Nanobody designs against a NIPSNAP domain-containing protein

Target, a NIPSNAP domain-containing protein from Alphaproteobacteria: MTLSAISRYRGGAIDEVAPLARTLKGIYLKYGVGYRLSRFQTGPNEGEWLVIVTYADATAYEKAQALLAQDLECQQVFIEIAKFAKRISREMVVDLDL

Starting nanobody, numbered sequentially rather than by an antibody scheme: QVQLQESGGGLVQAGGSLRLSCAASGSISDDDAVTWYRQAPGKQREWVATMFSPRNLLYASSVEGRFTLSRDNAKNTVYLQMNSLKPEDTAVYYCNLDSPFPFYWGQGTQVTVSS

Backbone model:
């Protein structure tokens, strides 16, 4: 079953966020992991960033976590993100096969 | 800076049990996922188990049913209870936060399972 990590972040202008997000997307793609970045346009979270990271199954999650934990470029991207953004929440979801 | 310290490793016979501890120098939020990894000599570090929350746990297929995660929030500690140990579980075990900043590795704790 497909797993996704759904994260909300507060902070960062688009010209700060976009280059880092492009780099991160490329890193995740290298490990077979889906990455999507969106911004809330309305509602109580308006202006926050929504990050969705998608893994094909639990085995794909295993492999990706081990590889990402050793990836220095990935770690550097998150160090840079921390300078202007704060993670508000992170939730794991599974897709129902409907 | 939050630092994680692993402990509880040792030498044990196959079929035996150990409990590993991952102690944090500061508070671990319920939103902070804690992940165990292991690395055998000459092999890549592999994922073992993640506590996404006290109620949302994920295990590698090789350890599911044998290993159990738990948390003591008062002590800022996550435990890995390892039962029915096999020689292939021999490795250095590491814990880390599965957050945007998982860039600190501790020294790990050695687990050796003799046949």
């Amino acid at each position: 079953m497909t797993l996704s990590a759904i994260s909300r972040y507060r902070g960062g202008a688009i010209d700060e966020v976009a280059p880092l997000a492009r780099t991160l997307k490329g890193i995740y793609l290298k490990y077979g992991v889906g990455y999507r970045l969106s911004r809330f346009q309305t509602g109580p979270n308006e202006g926050e960033w929504l990050v969705i990271v998608t893994y094909a199954d639990a085995t794909a999650y295993e492999k990706a976590q081990a590889l990402l934990a050793q990836d220095l470029e990935c770690q550097q991207v998150f160090i840079e993100i921390a300078k202007f953004a704060k993670r508000i929440s992170r939730e794991m979801v599974v897709d129902l096969d409907l | 800076q939050v630092q994680l310290q692993e402990s509880g490793g040792g030498l044990v016979q196959a079929g035996g049990s150990l409990r590993l501890s991952c102690a944090a120098s500061g508070s671990i939020s319920d939103d902070d996922a804690v992940t165990w990894y292991r690395q055998a000599p000459g092999k890549q570090r592999e994922w073992v188990a993640t506590m996404f929350s006290p109620r949302n746990l994920l295990y590698a297929s090789s350890v599911e049913g044998r290993f159990t995660l738990s948390r003591d929030n008062a002590k800022n500690t996550v435990y890995l209870q390892m039962n029915s140990l096999k020689p292939e579980d021999t490795a250095v075990y590491y814990c880390n936060l599965d957050s945007p900043f998982p860039f600190y590795w501790g020294q790990g704790t050695q687990v050796t399972v003799s046949s």

All structures and changes in binding described here are computed predictions, not measurements.

Design 1. With p.Thr50Leu in CDR2 and p.Phe101Leu in CDR3, the nanobody underperforms the starting design, its parent, in silico. In the parent, Thr50 only grazes target Tyr61, while Phe101 rests against Phe78 on a target helix. Leucine adds bulk at the first site and removes an aromatic ring at the second. No reliable pose emerges, and either change could be responsible.

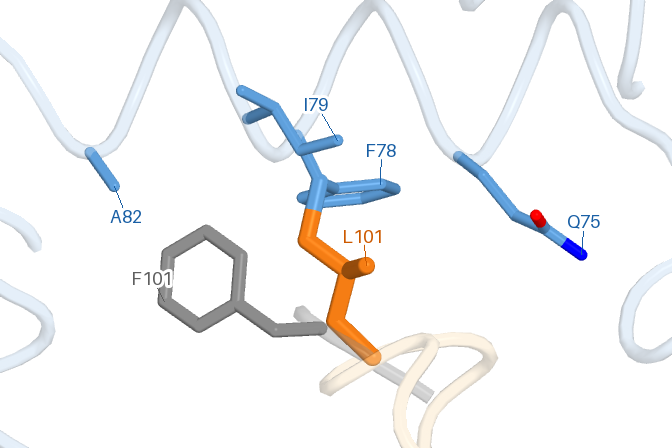
The p.Phe101Leu change near target Gln75, Phe78, Ile79 and Ala82, with the old side chain gray, the new one orange and target residues blue. Only one of the repeated predictions is pictured each time, with dashes for its possible hydrogen bonds; the text goes by what most predictions agree on, which may be fewer bonds.

Design 2. The CDR3 change p.Phe103Tyr leaves in silico performance about level. The ring, now carrying a hydroxyl, trades target Gln75 for Ala69, and binder Asp98 gains a backbone hydrogen bond with target Arg90. The rearrangement brings no net advantage, so the parent stays.

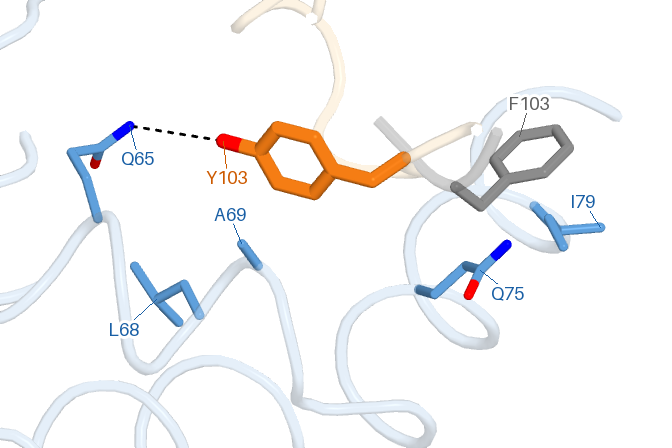
The p.Phe103Tyr change with target Gln65, Leu68, Ala69, Gln75 and Ile79.

Design 3. Pairing p.Thr50Leu with p.Phe103Gln underperforms in silico. Glutamine puts a flexible, polar side chain where a ring lay against target Gln75, and the complex cannot be placed with confidence. Leu50 is shared with design 1, which makes it a suspect, but it is never tested alone.

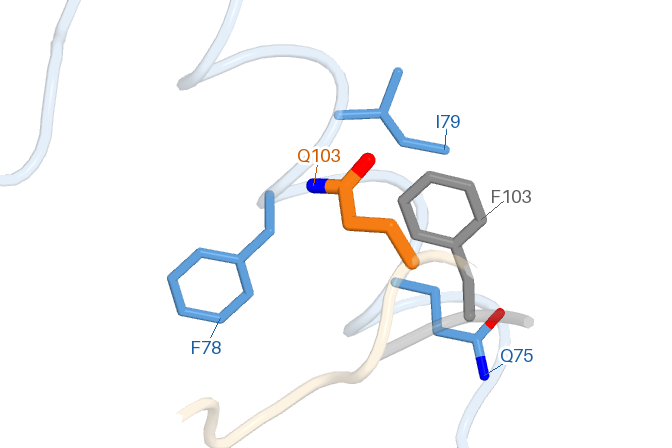
The p.Phe103Gln change with target Gln75, Phe78 and Ile79.

Design 4. Together, p.Leu58Met in CDR2 and p.Pro100Asn in CDR3 outperform the parent in silico by a wide margin. Methionine keeps leucine's contact with target Tyr61 and also reaches target Leu3. Pro100 merely brushed target Arg87, whereas Asn100 hydrogen-bonds to the backbone of target Ala85, as proline could not. Binder Asp98 gives up its hydrogen bond to Tyr61 and gains a salt bridge and a backbone hydrogen bond with Arg87, while binder Asp32 loses its salt bridge to that arginine. The credit cannot be divided, and both changes carry forward in the new parent.

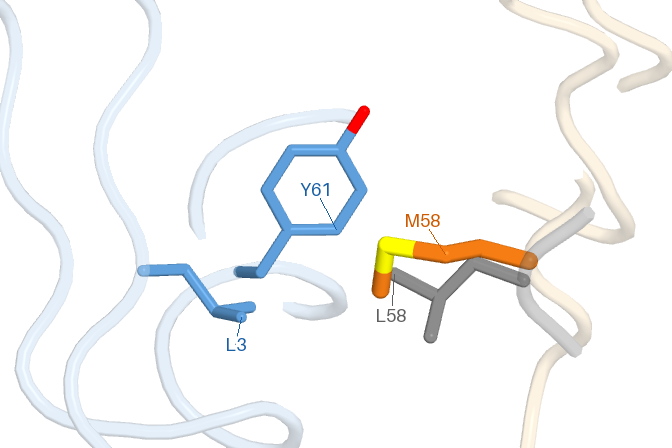
The p.Leu58Met change with target Leu3 and Tyr61.

Design 5. On its own, p.Thr50Ser underperforms in silico. Serine skims target Tyr61 just as threonine does, yet the salt bridge between binder Asp98 and target Arg87 disappears. The local contacts do not explain this. Threonine's methyl group may help support the surrounding binder structure.

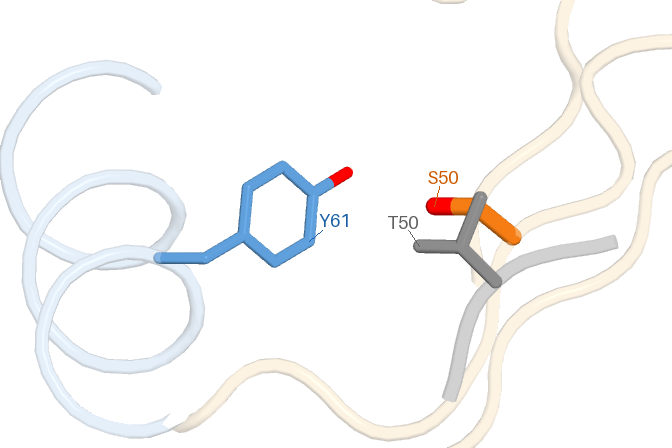
The p.Thr50Ser change beside target Tyr61.

Design 6. A design carrying p.Thr50Tyr and p.Asp98Tyr underperforms badly in silico. The parent's Asp98, in CDR3, forms salt bridges with Arg87 and Arg90 on the target's strand surface. Tyrosine removes that negative charge, and a second large ring replaces the small Thr50 near target Tyr61. Lost charge pairing and crowding are both plausible causes, with no dependable pose to distinguish them.

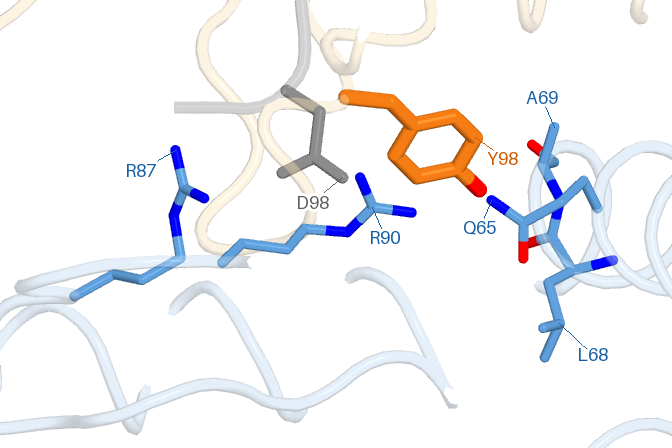
The p.Asp98Tyr change with target Gln65, Leu68, Ala69, Arg87 and Arg90.

Design 7. The single change p.Phe103Trp underperforms the parent in silico. In this parent, Phe103 lies against target Ala69, Cys74, Gln75 and Phe78. The larger indole keeps Ala69 and picks up Leu68 but leaves the others. With CDR3 as it stands, the exchange appears to cost more packing than it supplies.

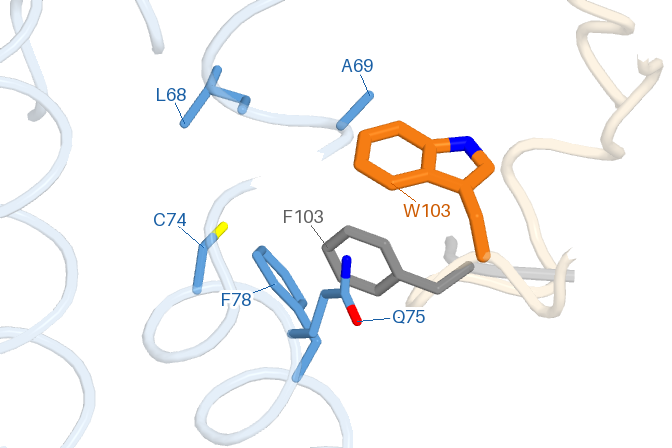
The p.Phe103Trp change with target Leu68, Ala69, Cys74, Gln75 and Phe78.

Design 8. With p.Pro102Ala in CDR3, the design strongly outperforms its parent in silico. Proline touched target Phe78, and alanine makes no lasting target contact. The gain appears next door, where binder Phe101 now also packs against target Tyr9, Ile81 and Arg87, although Asp98 loses its backbone hydrogen bond with Arg87. Removing proline's constraint probably lets the loop seat Phe101 between the target's helix and strands. This design becomes the parent.

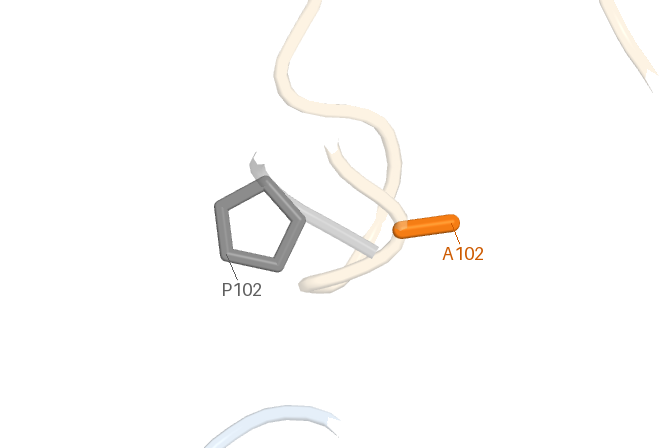
The p.Pro102Ala change, with the old binder laid onto the new pose and no target residue close enough to be drawn.

Design 9. The combination of p.Phe52Tyr, p.Asp98Glu and p.Phe103Trp roughly matches the parent in silico. In CDR2, Tyr52 retains phenylalanine's packing on target Arg90 and Met92 and adds packing and a hydrogen bond with Tyr61. Glu98 preserves the salt bridges to Arg87 and Arg90. Trp103 extends from target Phe78 to Ala69 and Gln75, and binder Asp31 gains a backbone hydrogen bond with Arg90. The added contacts yield no net benefit, and none of the changes is kept.

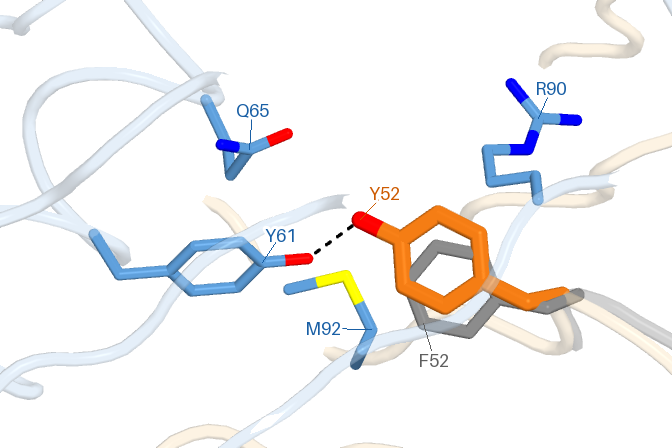
The p.Phe52Tyr change with target Tyr61, Gln65, Arg90 and Met92.

Design 10. Combining p.Asp31Gly, p.Phe52Tyr and p.Phe103Lys underperforms in silico. Asp31, in CDR1, had no persistent target contact, and glycine only brushes target Arg87. Tyr52 again hydrogen-bonds to target Tyr61, Lys103 still lies on target Phe78, and binder Phe101 adds target Lys86. These contacts do not account for the decline. Removing an acid and adding a base may be unfavorable near the target's arginines, or glycine may loosen CDR1.

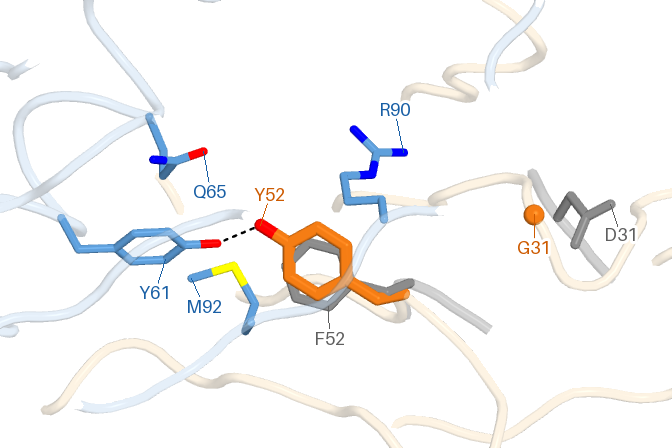
The p.Phe52Tyr and p.Asp31Gly changes, with target Tyr61, Gln65, Arg90 and Met92.

Design 11. A design with p.Leu57Ile, p.Ala102Ile and p.Phe103Trp outperforms the parent in silico. Position 57, in CDR2, makes no stable target contact with either residue. Ile102 reaches Ile79 and Ala82 on the target helix, a nonpolar patch that alanine left uncovered, and position 103 shifts from target Phe78 to Ala69. The isoleucine packing is an attractive explanation, especially since Trp103 alone did harm in an earlier parent, but its effect is not isolated. All three changes pass into the new parent.

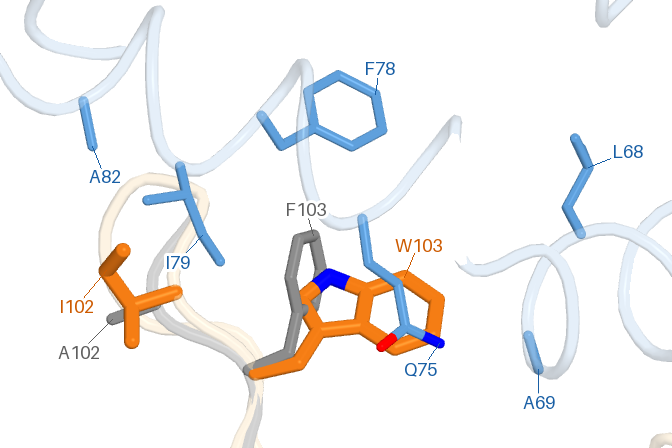
The p.Phe103Trp and p.Ala102Ile changes with target Leu68, Ala69, Gln75, Phe78, Ile79 and Ala82.

Design 12. With p.Phe52His, p.Asp98Tyr and p.Phe101Ser, the design underperforms severely in silico. The parent's Phe101 nestles among target Tyr9, Phe78, Ile81, Ala82 and the stretch from Ala85 to Arg87, a space serine is too small to fill. Tyr98 removes the charge facing the arginines, and His52 puts a more polar ring where phenylalanine met target Arg90 and Met92. No credible pose remains to show which matters most.

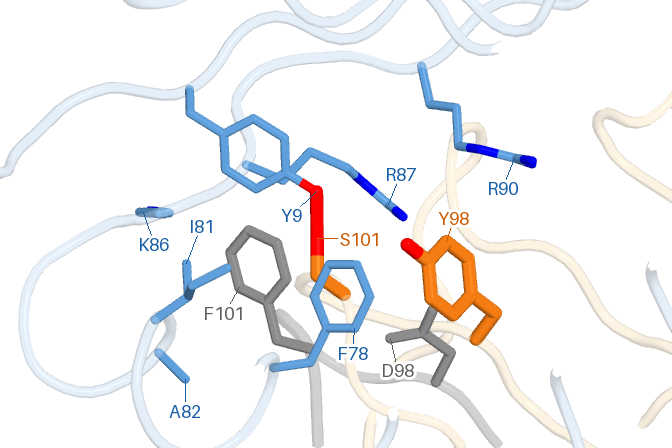
The p.Phe101Ser and p.Asp98Tyr changes with target Tyr9, Phe78, Ile81, Ala82, Lys86, Arg87 and Arg90.

Design 13. The changes p.Phe52Arg, p.Asn100Asp and p.Phe101Pro together underperform by a large margin in silico. Arg52 would bring positive charge toward target Arg90. The parent's Asn100 hydrogen-bonds to the target backbone at Ala85 and Arg87, and aspartate lacks its side-chain donor. Pro101 both removes the aromatic ring and restricts the loop. The pose is uncertain, so these remain possible causes.

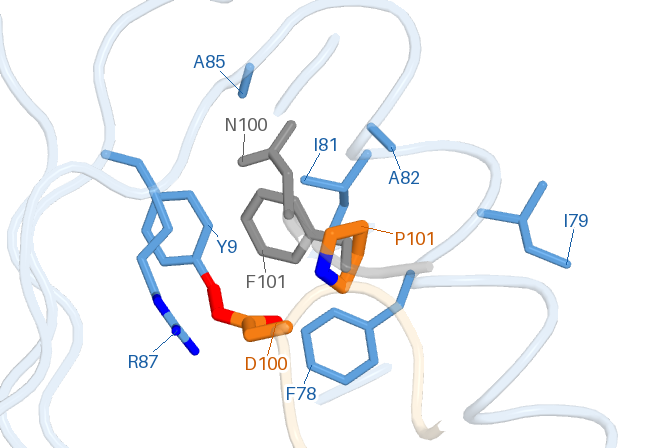
The p.Phe101Pro and p.Asn100Asp changes with target Tyr9, Phe78, Ile79, Ile81, Ala82, Ala85 and Arg87.

Design 14. Alone, p.Asn100Ile underperforms sharply in silico. Asparagine packs against target Lys86 while bonding to the backbone on either side of it. Isoleucine is similar in size but branched and nonpolar, and the model no longer settles on a trustworthy pose. This suggests that the exposed target backbone needs a polar partner that greasy packing cannot replace.

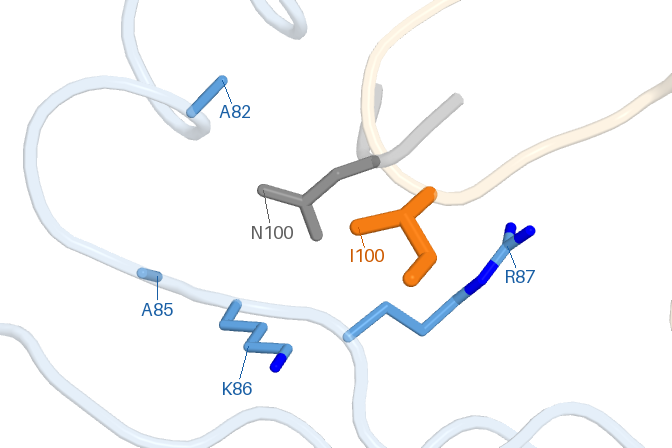
The p.Asn100Ile change with target Ala82, Ala85, Lys86 and Arg87.

Design 15. Introducing p.Phe52Met, p.Asp98Gly and p.Phe101His makes the design underperform heavily in silico. Methionine swaps the flat ring on target Arg90 and Met92 for a flexible chain, and glycine cannot form the Asp98 salt bridges. Histidine keeps a ring at 101, but a smaller, more polar one for the largely hydrophobic site around target Phe78 and Ile81. Docking is unreliable, and the effects cannot be separated.

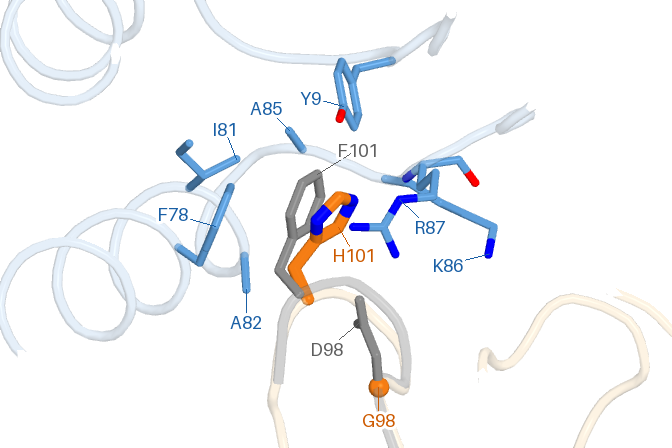
The p.Phe101His and p.Asp98Gly changes, with the variant laid onto the earlier design's pose, near target Tyr9, Phe78, Ile81, Ala82, Ala85, Lys86 and Arg87.

Design 16. A CDR3 bearing p.Asp98Ala, p.Ile102Val and p.Trp103Asn greatly underperforms in silico. Alanine removes the partner of target Arg87 and Arg90, valine shortens the side chain on Ile79 and Ala82, and asparagine replaces the indole on Ala69. No convincing pose results. Since an earlier parent managed with alanine at 102, valine seems the least likely cause.

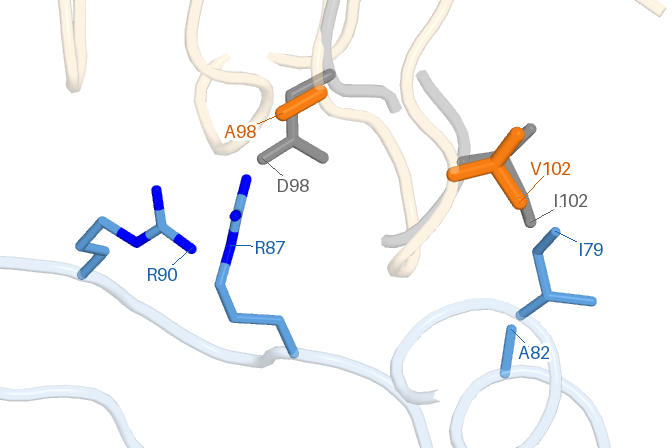
The p.Asp98Ala and p.Ile102Val changes with target Ile79, Ala82, Arg87 and Arg90.

Design 17. With p.Phe52Ile, p.Asn100Arg and p.Trp103Gln, the design again underperforms drastically in silico. The rings that met target Arg90, Met92 and Ala69 are gone, and a long, positive side chain replaces the amide beside target Lys86 and Arg87. The binding mode is unresolved. Design 14 suggests that losing Asn100 could be enough, though the other changes may contribute.

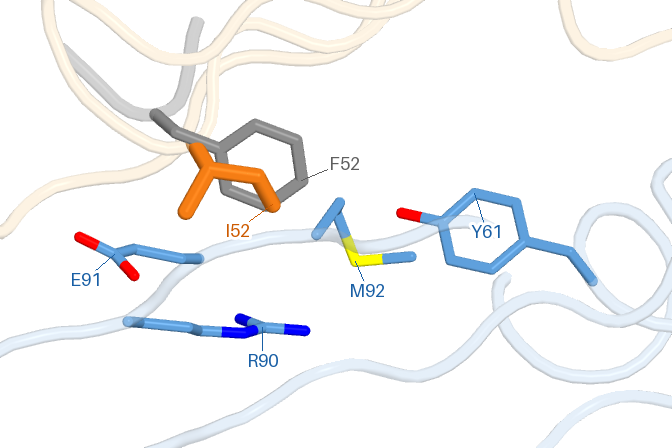
The p.Phe52Ile change with target Tyr61, Arg90, Glu91 and Met92.

Design 18. By itself, p.Asp98Asn underperforms in silico. Asparagine keeps aspartate's shape without its charge, and the salt bridges to target Arg87 and Arg90 give way to a hydrogen bond with Arg87. Binder Trp103 gains contact with target Leu68, which does not compensate. The charge itself seems to matter, consistent with glutamate preserving the bridges in design 9. The parent stays.

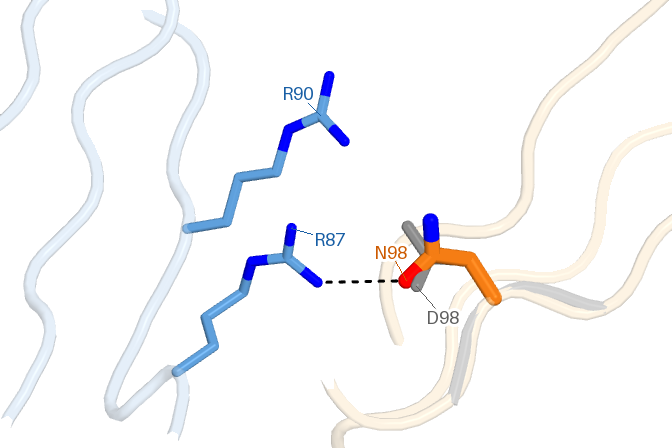
The p.Asp98Asn change with target Arg87 and Arg90.

The best design overall is design 11, which far outperforms the starting nanobody in silico and has a confidently modelled interface. Relative to the start, it carries p.Leu57Ile, p.Leu58Met, p.Pro100Asn, p.Pro102Ile and p.Phe103Trp.

Final nanobody: QVQLQESGGGLVQAGGSLRLSCAASGSISDDDAVTWYRQAPGKQREWVATMFSPRNIMYASSVEGRFTLSRDNAKNTVYLQMNSLKPEDTAVYYCNLDSNFIWYWGQGTQVTVSS

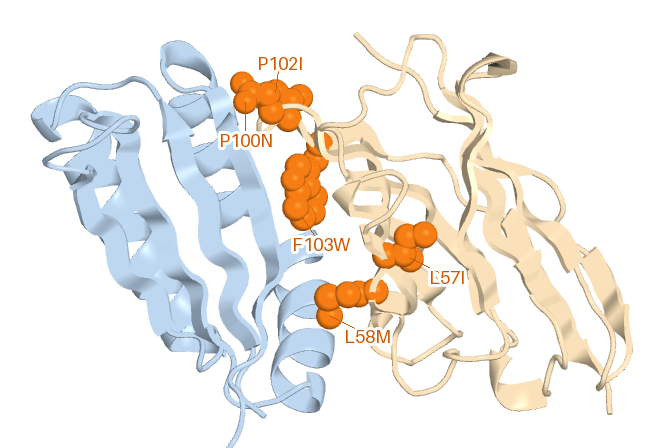
The whole final complex, with the target pale blue, the binder pale orange and side chains that differ from the start as orange spheres.

For this target, the predictions favor a CDR3 that spans the helix and neighboring strands. Binder position 98 needs an acid facing target Arg87 and Arg90, and position 100 favors asparagine to bond with the backbone at Ala85 and Arg87. Phenylalanine at 101 fills the site around target Tyr9, Phe78 and Ile81, although its replacements are only tested alongside other changes. Position 102 does better without proline, and isoleucine there covers target Ile79 and Ala82. An aromatic residue suits 103, with the preferred ring apparently depending on the rest of the loop.

In CDR2, the favored design places Phe52 on target Arg90 and Met92, and Met58 on Tyr61 and Met92. The binder's framework completes the interface: Tyr37 and Trp105 meet target Ala69, Arg45 meets Gln70, Trp47 covers Tyr61, Glu62 and Gln65, and Ser61 makes a backbone hydrogen bond with Glu62.

The predictions argue most directly against neutralizing Asp98, making position 100 hydrophobic or trimming Thr50 to serine. Combinations that enlarge position 50, replace Phe101 or add positive charge also fare poorly, and extra contacts do not by themselves improve predicted binding.